Engineer: A phenylalanine on a target helix sits amid this site, with basic residues off to the side. The target is the ribonuclease P protein component from Prevotellaceae: MATFTFRKPEHLCKQKEIEALFSAGSQSFTAYPLRATFKQVEPTTGPAVKVLLSVAKRRLHHAVDRNRAKRQLREAYRLQKHLLLQALPQDTAINIAFIWLAEKPIRSAKVMERMQTVLLRIADRVNHSNPAAAKPSEVAPHENEGCETV

The starting binder is a 71-residue minibinder: DDDDDDEDEEEIERMLAIAESYVEKFKDSPQGKEIQIKYDHFVMYVDEGDPSYEEVVRIFNAFIKLAKKAQ

A model of the two together, with the target as the first chain:
Amino acid sequence: MATFTFRKPEHLCKQKEIEALFSAGSQSFTAYPLRATFKQVEPTTGPAVKVLLSVAKRRLHHAVDRNRAKRQLREAYRLQKHLLLQALPQDTAINIAFIWLAEKPIRSAKVMERMQTVLLRIADRVNHSNPAAAKPSEVAPHENEGCETV
Amino acid sequence: DDDDDDEDEEEIERMLAIAESYVEKFKDSPQGKEIQIKYDHFVMYVDEGDPSYEEVVRIFNAFIKLAKKAQ
Repeated sequence: MATFTFRKPEHLCKQKEIEALFSAGSQSFTAYPLRATFKQVEPTTGPAVKVLLSVAKRRLHHAVDRNRAKRQLREAYRLQKHLLLQALPQDTAINIAFIWLAEKPIRSAKVMERMQTVLLRIADRVNHSNPAAAKPSEVAPHENEGCETV
Repeated sequence: DDDDDDEDEEEIERMLAIAESYVEKFKDSPQGKEIQIKYDHFVMYVDEGDPSYEEVVRIFNAFIKLAKKAQ
């Protein structure tokens, strides 16, 4: 059953894990007003996905605007994370940073829409990067078979 | 030291602006995504991590070294 919580263990807060997320091997998708930077990591006993939210002063100068944007990102993720979690291959763990890009307030409906876009793109990328874990069962007659024989 | 905080903040903004120009310059290059990721880290570190000026310079120099490899 899908849950709409965003509890403490789902927060990416360990400095070494954050530094690794912004290092080699990470990928990103941009869907203005946000960017998602993500990296597949070794599974642990905790949540499959850990998230940090970043709203920088250079994007929004006033703290009230930064707090609102951070709440918008948190709400959008909390309500839609099931789109990613239900699509992950077995034994897959991902760290994600959601980074606010706009230099102005953005309506919550737009943030919701763009969060959905990046979550679905992440799910798609992870499934294509782990073909053994997420192989299509038998649908392939029109796709690959002829191309491989060369 | 304390009397130079405003000057340090101006220099940090200048470093961020330079880093942003590299992101734009190389956005379509093979290294463009990696440069973007490092820029995002730099911005987050400065704005949310509360680092010393020396730490900012160190990260900026590492960013520039990465970005120059894309040339």

How does it sit?

Analyst: Its second helix lies across that phenylalanine, target F22, and the neighboring strands, while its first helix meets target R58. Every structure and outcome here comes from computation, not measurement. Each step is compared with the parent, the best design so far.

Engineer: Take the binder changes E13K/L16V/E20L/E48D. E13 and E20 form salt bridges with target R58, and L16 rests against it. E48 hydrogen-bonds to target S54 and the V55 backbone and pairs with K70.

Analyst: The modelled interface deteriorates, so the parent stays. V16 still meets R58, but the salt bridges vanish and the shorter D48 only grazes S54. Lost charge pairing probably contributes.

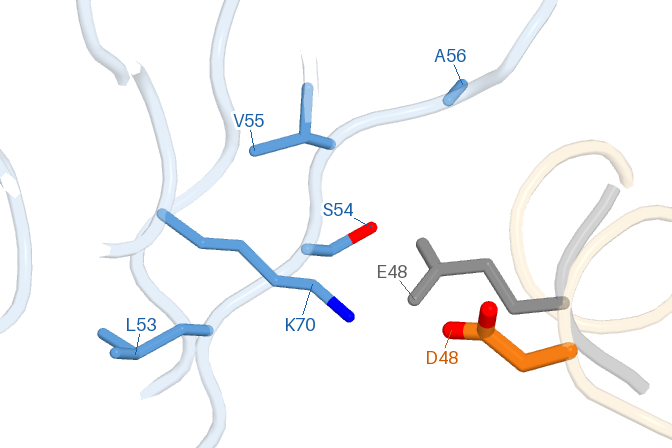
E48D near target S54, V55 and K70, with the old side chain gray, the new one orange and target residues blue. These views use one predicted model apiece and draw its polar contacts as dashes; the text follows the consensus of the predictions, so the two can differ.

Engineer: What about H41F/G49L? On the second helix, H41 lies against target F22, and G49 has no steady contact.

Analyst: This outperforms in silico and becomes the parent. F41 covers target E19 as well as F22, and L49 brushes Q15. Extra nonpolar surface plausibly helps, though either change could be responsible.

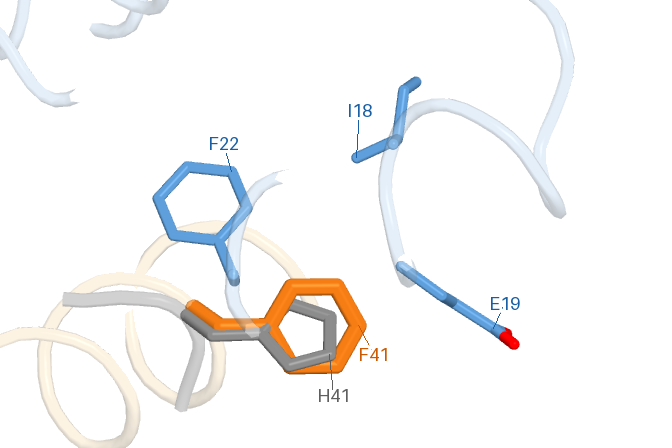
H41F beside target I18, E19 and F22.

Engineer: And L16M/I37L/M44I? L16 touches target R58; I37 meets F22, S26 and T37; M44 meets F22, L52 and S54.

Analyst: Binding is predicted to tighten, and these changes carry forward. The partners persist except for target T37. Binder D40 now touches F22 and L49 settles against Q15, though K33 loses a backbone hydrogen bond. A better fit around F22 may explain it.

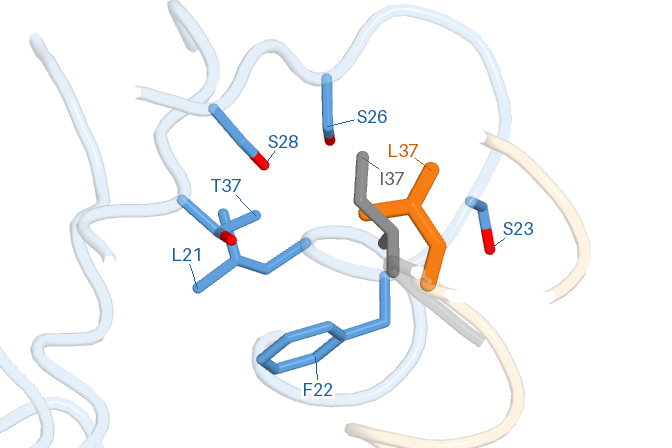
I37L near target F22, S26 and T37.

Engineer: How does A17D/K33H fare? A17 hardly reaches target R58, and K33 now has no steady partner.

Analyst: The modelled interface improves, giving a new parent. D17 forms a salt bridge with R58, while H33 hydrogen-bonds to the target S26 backbone and leans on Q27. Both turn largely idle positions into plausible anchors.

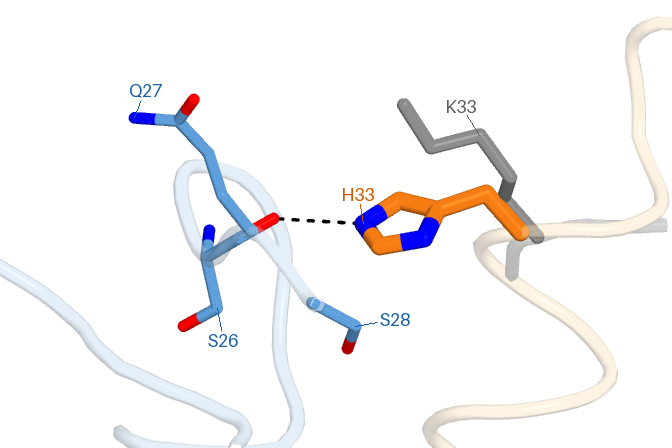
K33H alongside target S26, Q27 and S28.

Engineer: Consider D4R/Y45L/P51A/K65A. Y45 grazes target Q15, and the others make no steady contact.

Analyst: It outperforms the parent in silico and replaces it. L45 still only grazes Q15, the alanines stay clear, and R4 sits near the like-charged target K57. Elsewhere, binder E20 and E48 gain contacts while Y39 and D47 lose some. The contacts offer no clear explanation.

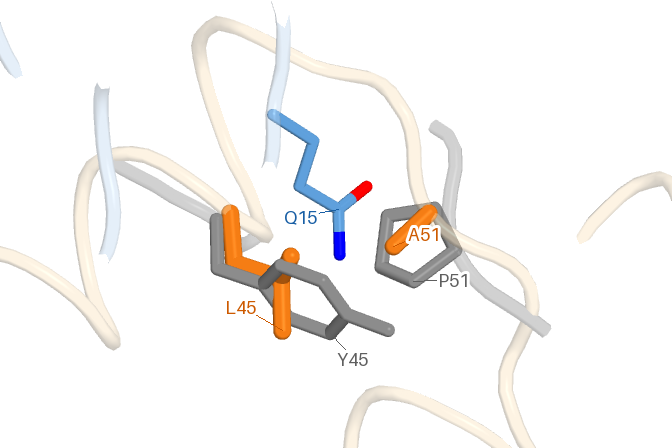
Y45L and P51A with target Q15.

Engineer: What of L37F/F41E? L37 touches target F22 and S26, and F41 now spans I18, E19 and F22.

Analyst: Predicted binding is far weaker, so both are dropped. F37 reaches further, to target Q27 and T37, but binder H33 loses its hold. E41 leaves I18 and puts an acid beside target E19, where repulsion is likely.

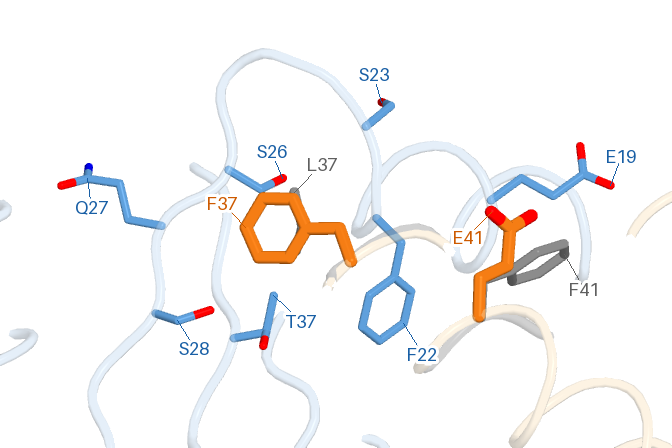
L37F and F41E around target E19, F22, S26 and T37.

Engineer: Then E20D/H33Y/Q36K/E48M? E20 pairs with target R58, H33 holds S26 and Q27, Q36 rests on R35, and E48 engages S54, V55 and K70.

Analyst: The modelled interface deteriorates sharply, and the parent stands. Y33 gains hydrogen bonds along target S26 to S28, and D20 keeps its salt bridge. But K36 brings positive charge to R35, and M48 trades polar bonds for packing, which may outweigh the tyrosine's gains.

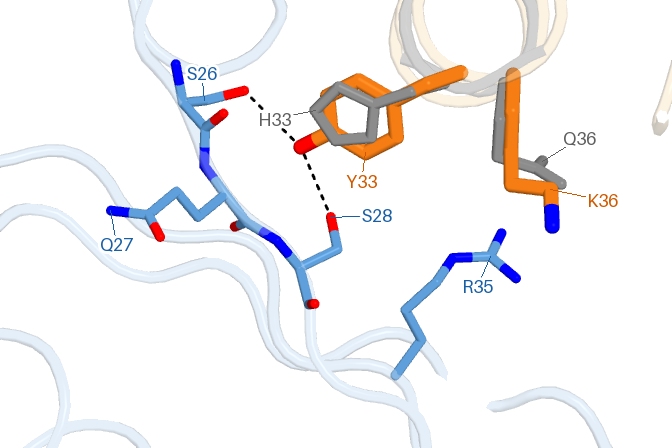
H33Y and Q36K near target S26, Q27, S28 and R35.

Engineer: How about M16V/D17N/E48Y? M16 and D17 contact target R58, and E48 bridges to K70.

Analyst: That underperforms in silico and is set aside. Y48 finds target I18, L52 and the L12 backbone but abandons K70. V16 scarcely meets R58, and neither N17 nor binder E13 pairs with it, suggesting that the new packing cannot replace the salt bridges.

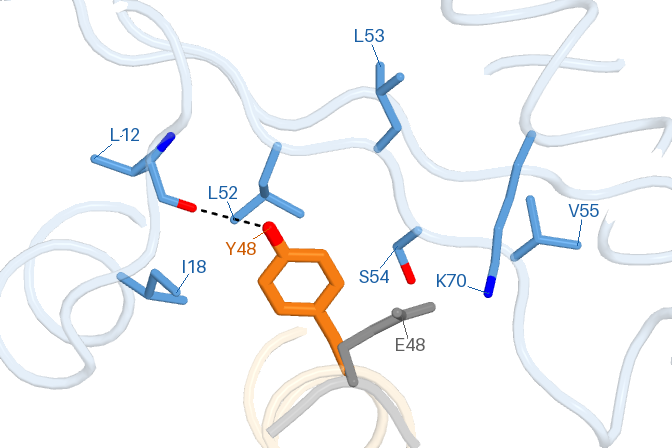
E48Y among target L12, I18, L52 and K70.

Engineer: Suppose E13D/E20D/L49Q. The glutamates pair with target R58, and L49 lies against Q15 and I18.

Analyst: It is predicted to bind much more weakly and is discarded. D20 keeps the salt bridge, but D13 seems too short. Polar Q49 only skims target C13 and I18, probably giving up useful nonpolar cover.

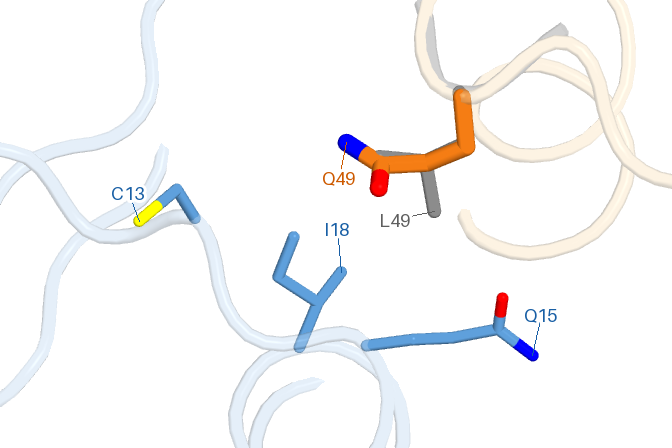
L49Q near target C13, Q15 and I18.

Engineer: And Q36D/L45N? Q36 leans on target R35, while L45 just brushes Q15.

Analyst: The modelled interface deteriorates, leaving the parent in place. D36 makes no steady contact despite its complementary charge. N45 hydrogen-bonds to Q15, but binder L49 and E55 lose that same partner, so the new bond may simply displace others.

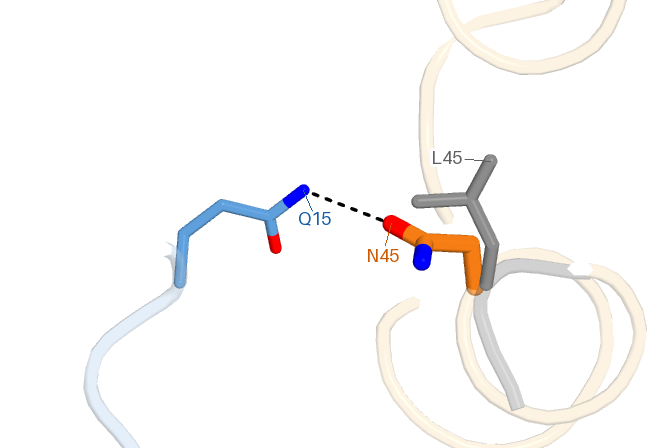
L45N beside target Q15.

Engineer: What happens with H33Q/D47E? H33 binds the target S26 backbone, and D47 rests on K57 and binds its backbone.

Analyst: This underperforms in silico and is not kept. E47 preserves those contacts and adds target A56, whereas Q33 loses touch and binder L37 slips off S26. Losing the histidine ring is the likelier cost.

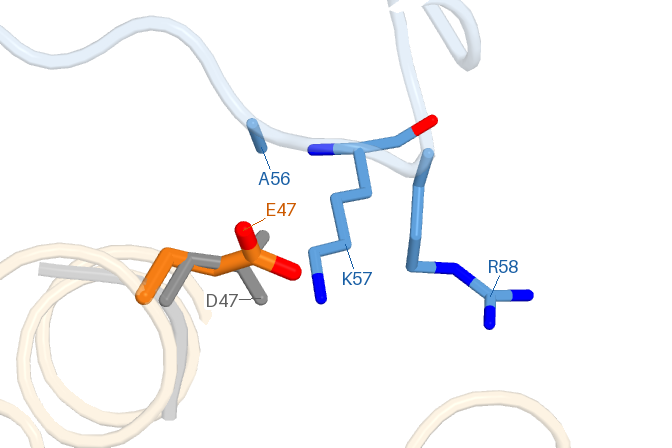
D47E against target A56, K57 and R58.

Engineer: Take F41K/D47M/E48L. F41 covers target I18, E19 and F22, while D47 and E48 bond to the K57 and V55 backbones.

Analyst: Predicted binding weakens greatly, so the parent remains. K41 loses I18 and forms no salt bridge with E19. M47 and L48 find packing, but their side chains cannot supply the hydrogen bonds or the K70 pairing. Nonpolar and charged groups both appear misplaced.

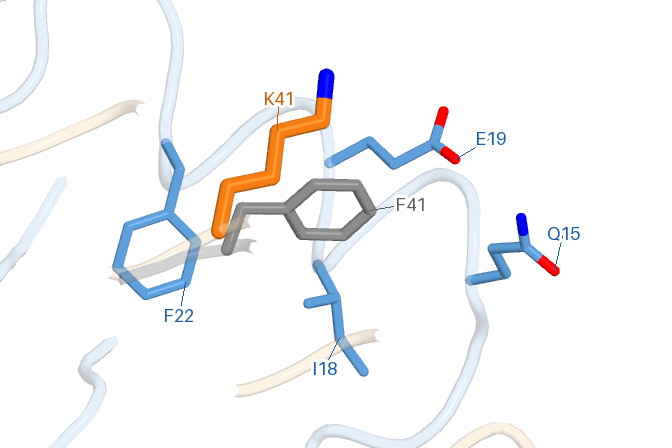
F41K near target I18, E19 and F22.

Engineer: How does M16I/E20K/K69A do? M16 and E20 contact target R58; K69, on the third helix, has no steady contact.

Analyst: The modelled interface deteriorates, and none is retained. I16 still touches R58 and A69 stays clear, but K20 loses the arginine. That charge reversal is the natural suspect.

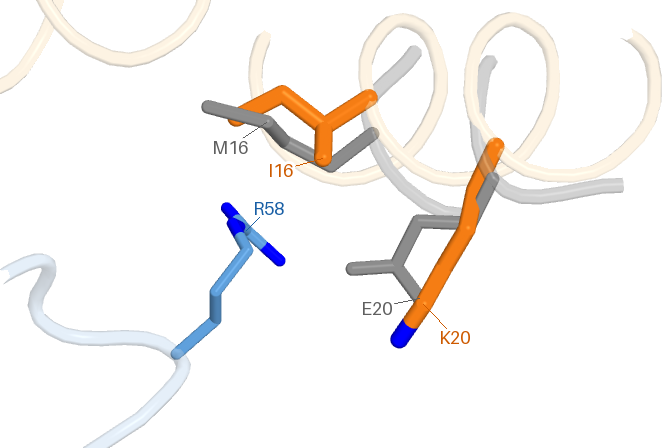
M16I and E20K around target R58.

Engineer: What about E13D/L45V/E48D/L49F? E13 pairs with target R58 and E48 with K70; L45 grazes Q15, and L49 covers Q15 and I18.

Analyst: It underperforms the parent in silico and is dropped. F49 keeps the leucine's partners, while V45 loses touch. D13 hardly reaches R58, and D48 bonds only to target S54. The right charge apparently needs enough length too.

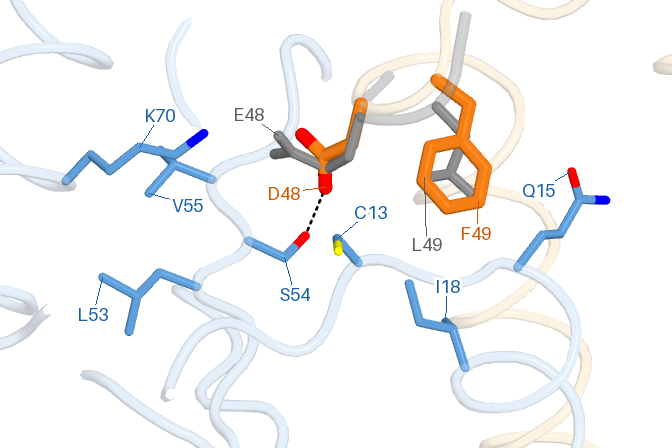
E48D and L49F near target Q15, I18, S54 and K70.

Engineer: And E13M/D17K/L37Q? Both acids pair with target R58, and L37 lies on F22 and S26.

Analyst: Binding is predicted to be far weaker, so the parent holds. M13, K17 and binder M16 all lose R58. Q37 still touches F22 and bonds to the S26 backbone, while binder H33 loses its bond there. Stripping acids from the arginine probably contributes.

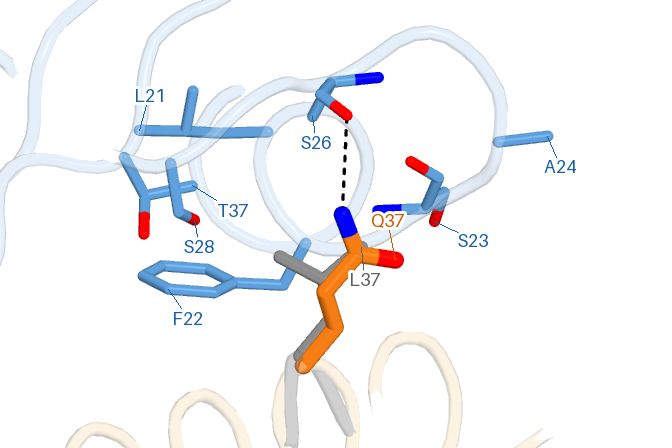
L37Q beside target F22 and S26.

Engineer: Consider D40F/F41D. D40 pairs with target R35 and touches F22 and I99; F41 covers I18, E19 and F22.

Analyst: The modelled interface deteriorates severely, and the pair is rejected. No reliable binding arrangement emerges, so new contacts are unknown. Presumably R35 loses its partner while an acid faces E19.

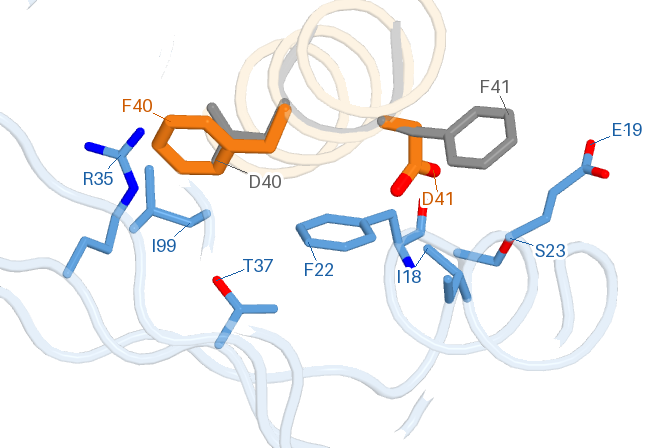
D40F and F41D overlaid on the parent's pose, near target E19, F22, R35 and I99.

Engineer: What of K38M/E48A? K38 hydrogen-bonds to target S23 and the F22 backbone, and E48 engages S54, V55 and K70.

Analyst: The variant underperforms in silico and is left behind. M38 merely brushes F22, and A48 has no steady contact. Losing polar anchors at either position could account for it.

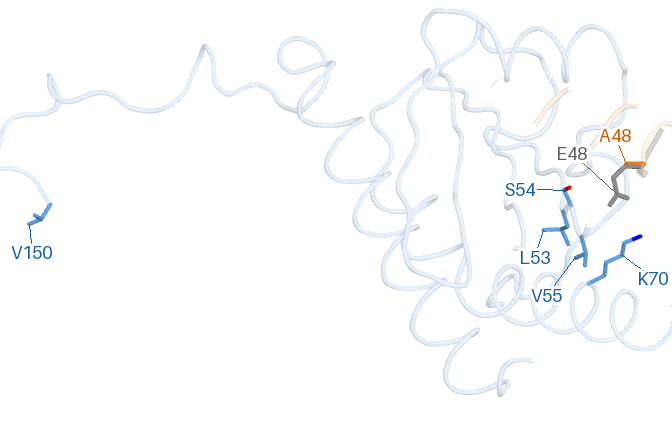
E48A near target S54, V55 and K70.

Engineer: Which design comes out best?

Analyst: The one combining H41F/G49L, L16M/I37L/M44I, A17D/K33H and D4R/Y45L/P51A/K65A. It far outperforms the start in silico, with a confidently modelled interface: DDDRDDEDEEEIERMMDIAESYVEKFKDSPQGHEIQLKYDFFVILVDELDASYEEVVRIFNAFIALAKKAQ

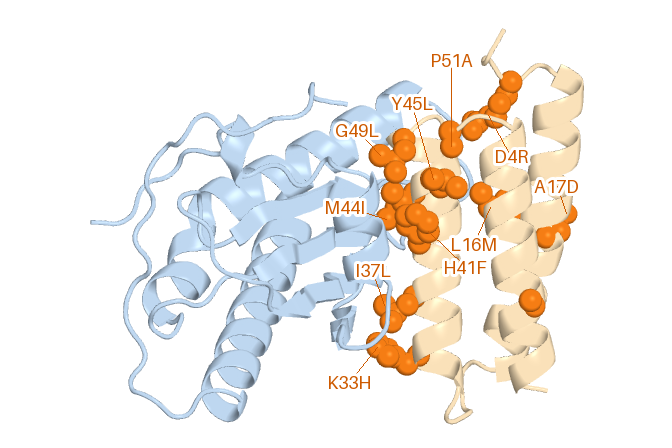
The final complex, with the target pale blue, the binder pale orange and side chains that differ from the start as orange spheres.

Engineer: So what does this target want?

Analyst: The predictions favor a nonpolar center, with binder L37, F41 and I44 around target F22, and L49 against target Q15 and I18. Around it they favor acids: binder E13, D17 and E20 at target R58, with M16 packing alongside; binder D40 at target R35; and binder E48 reaching target K70 and the V55 backbone. Binder H33, K38 and D47 add hydrogen bonds to the target backbone.

They disfavor charge at binder position 41, lysines facing target R58 or R35, shortened acids at 13 and 48, and uncharged replacements for E48. Because the changes come in groups, each of these preferences remains an inference.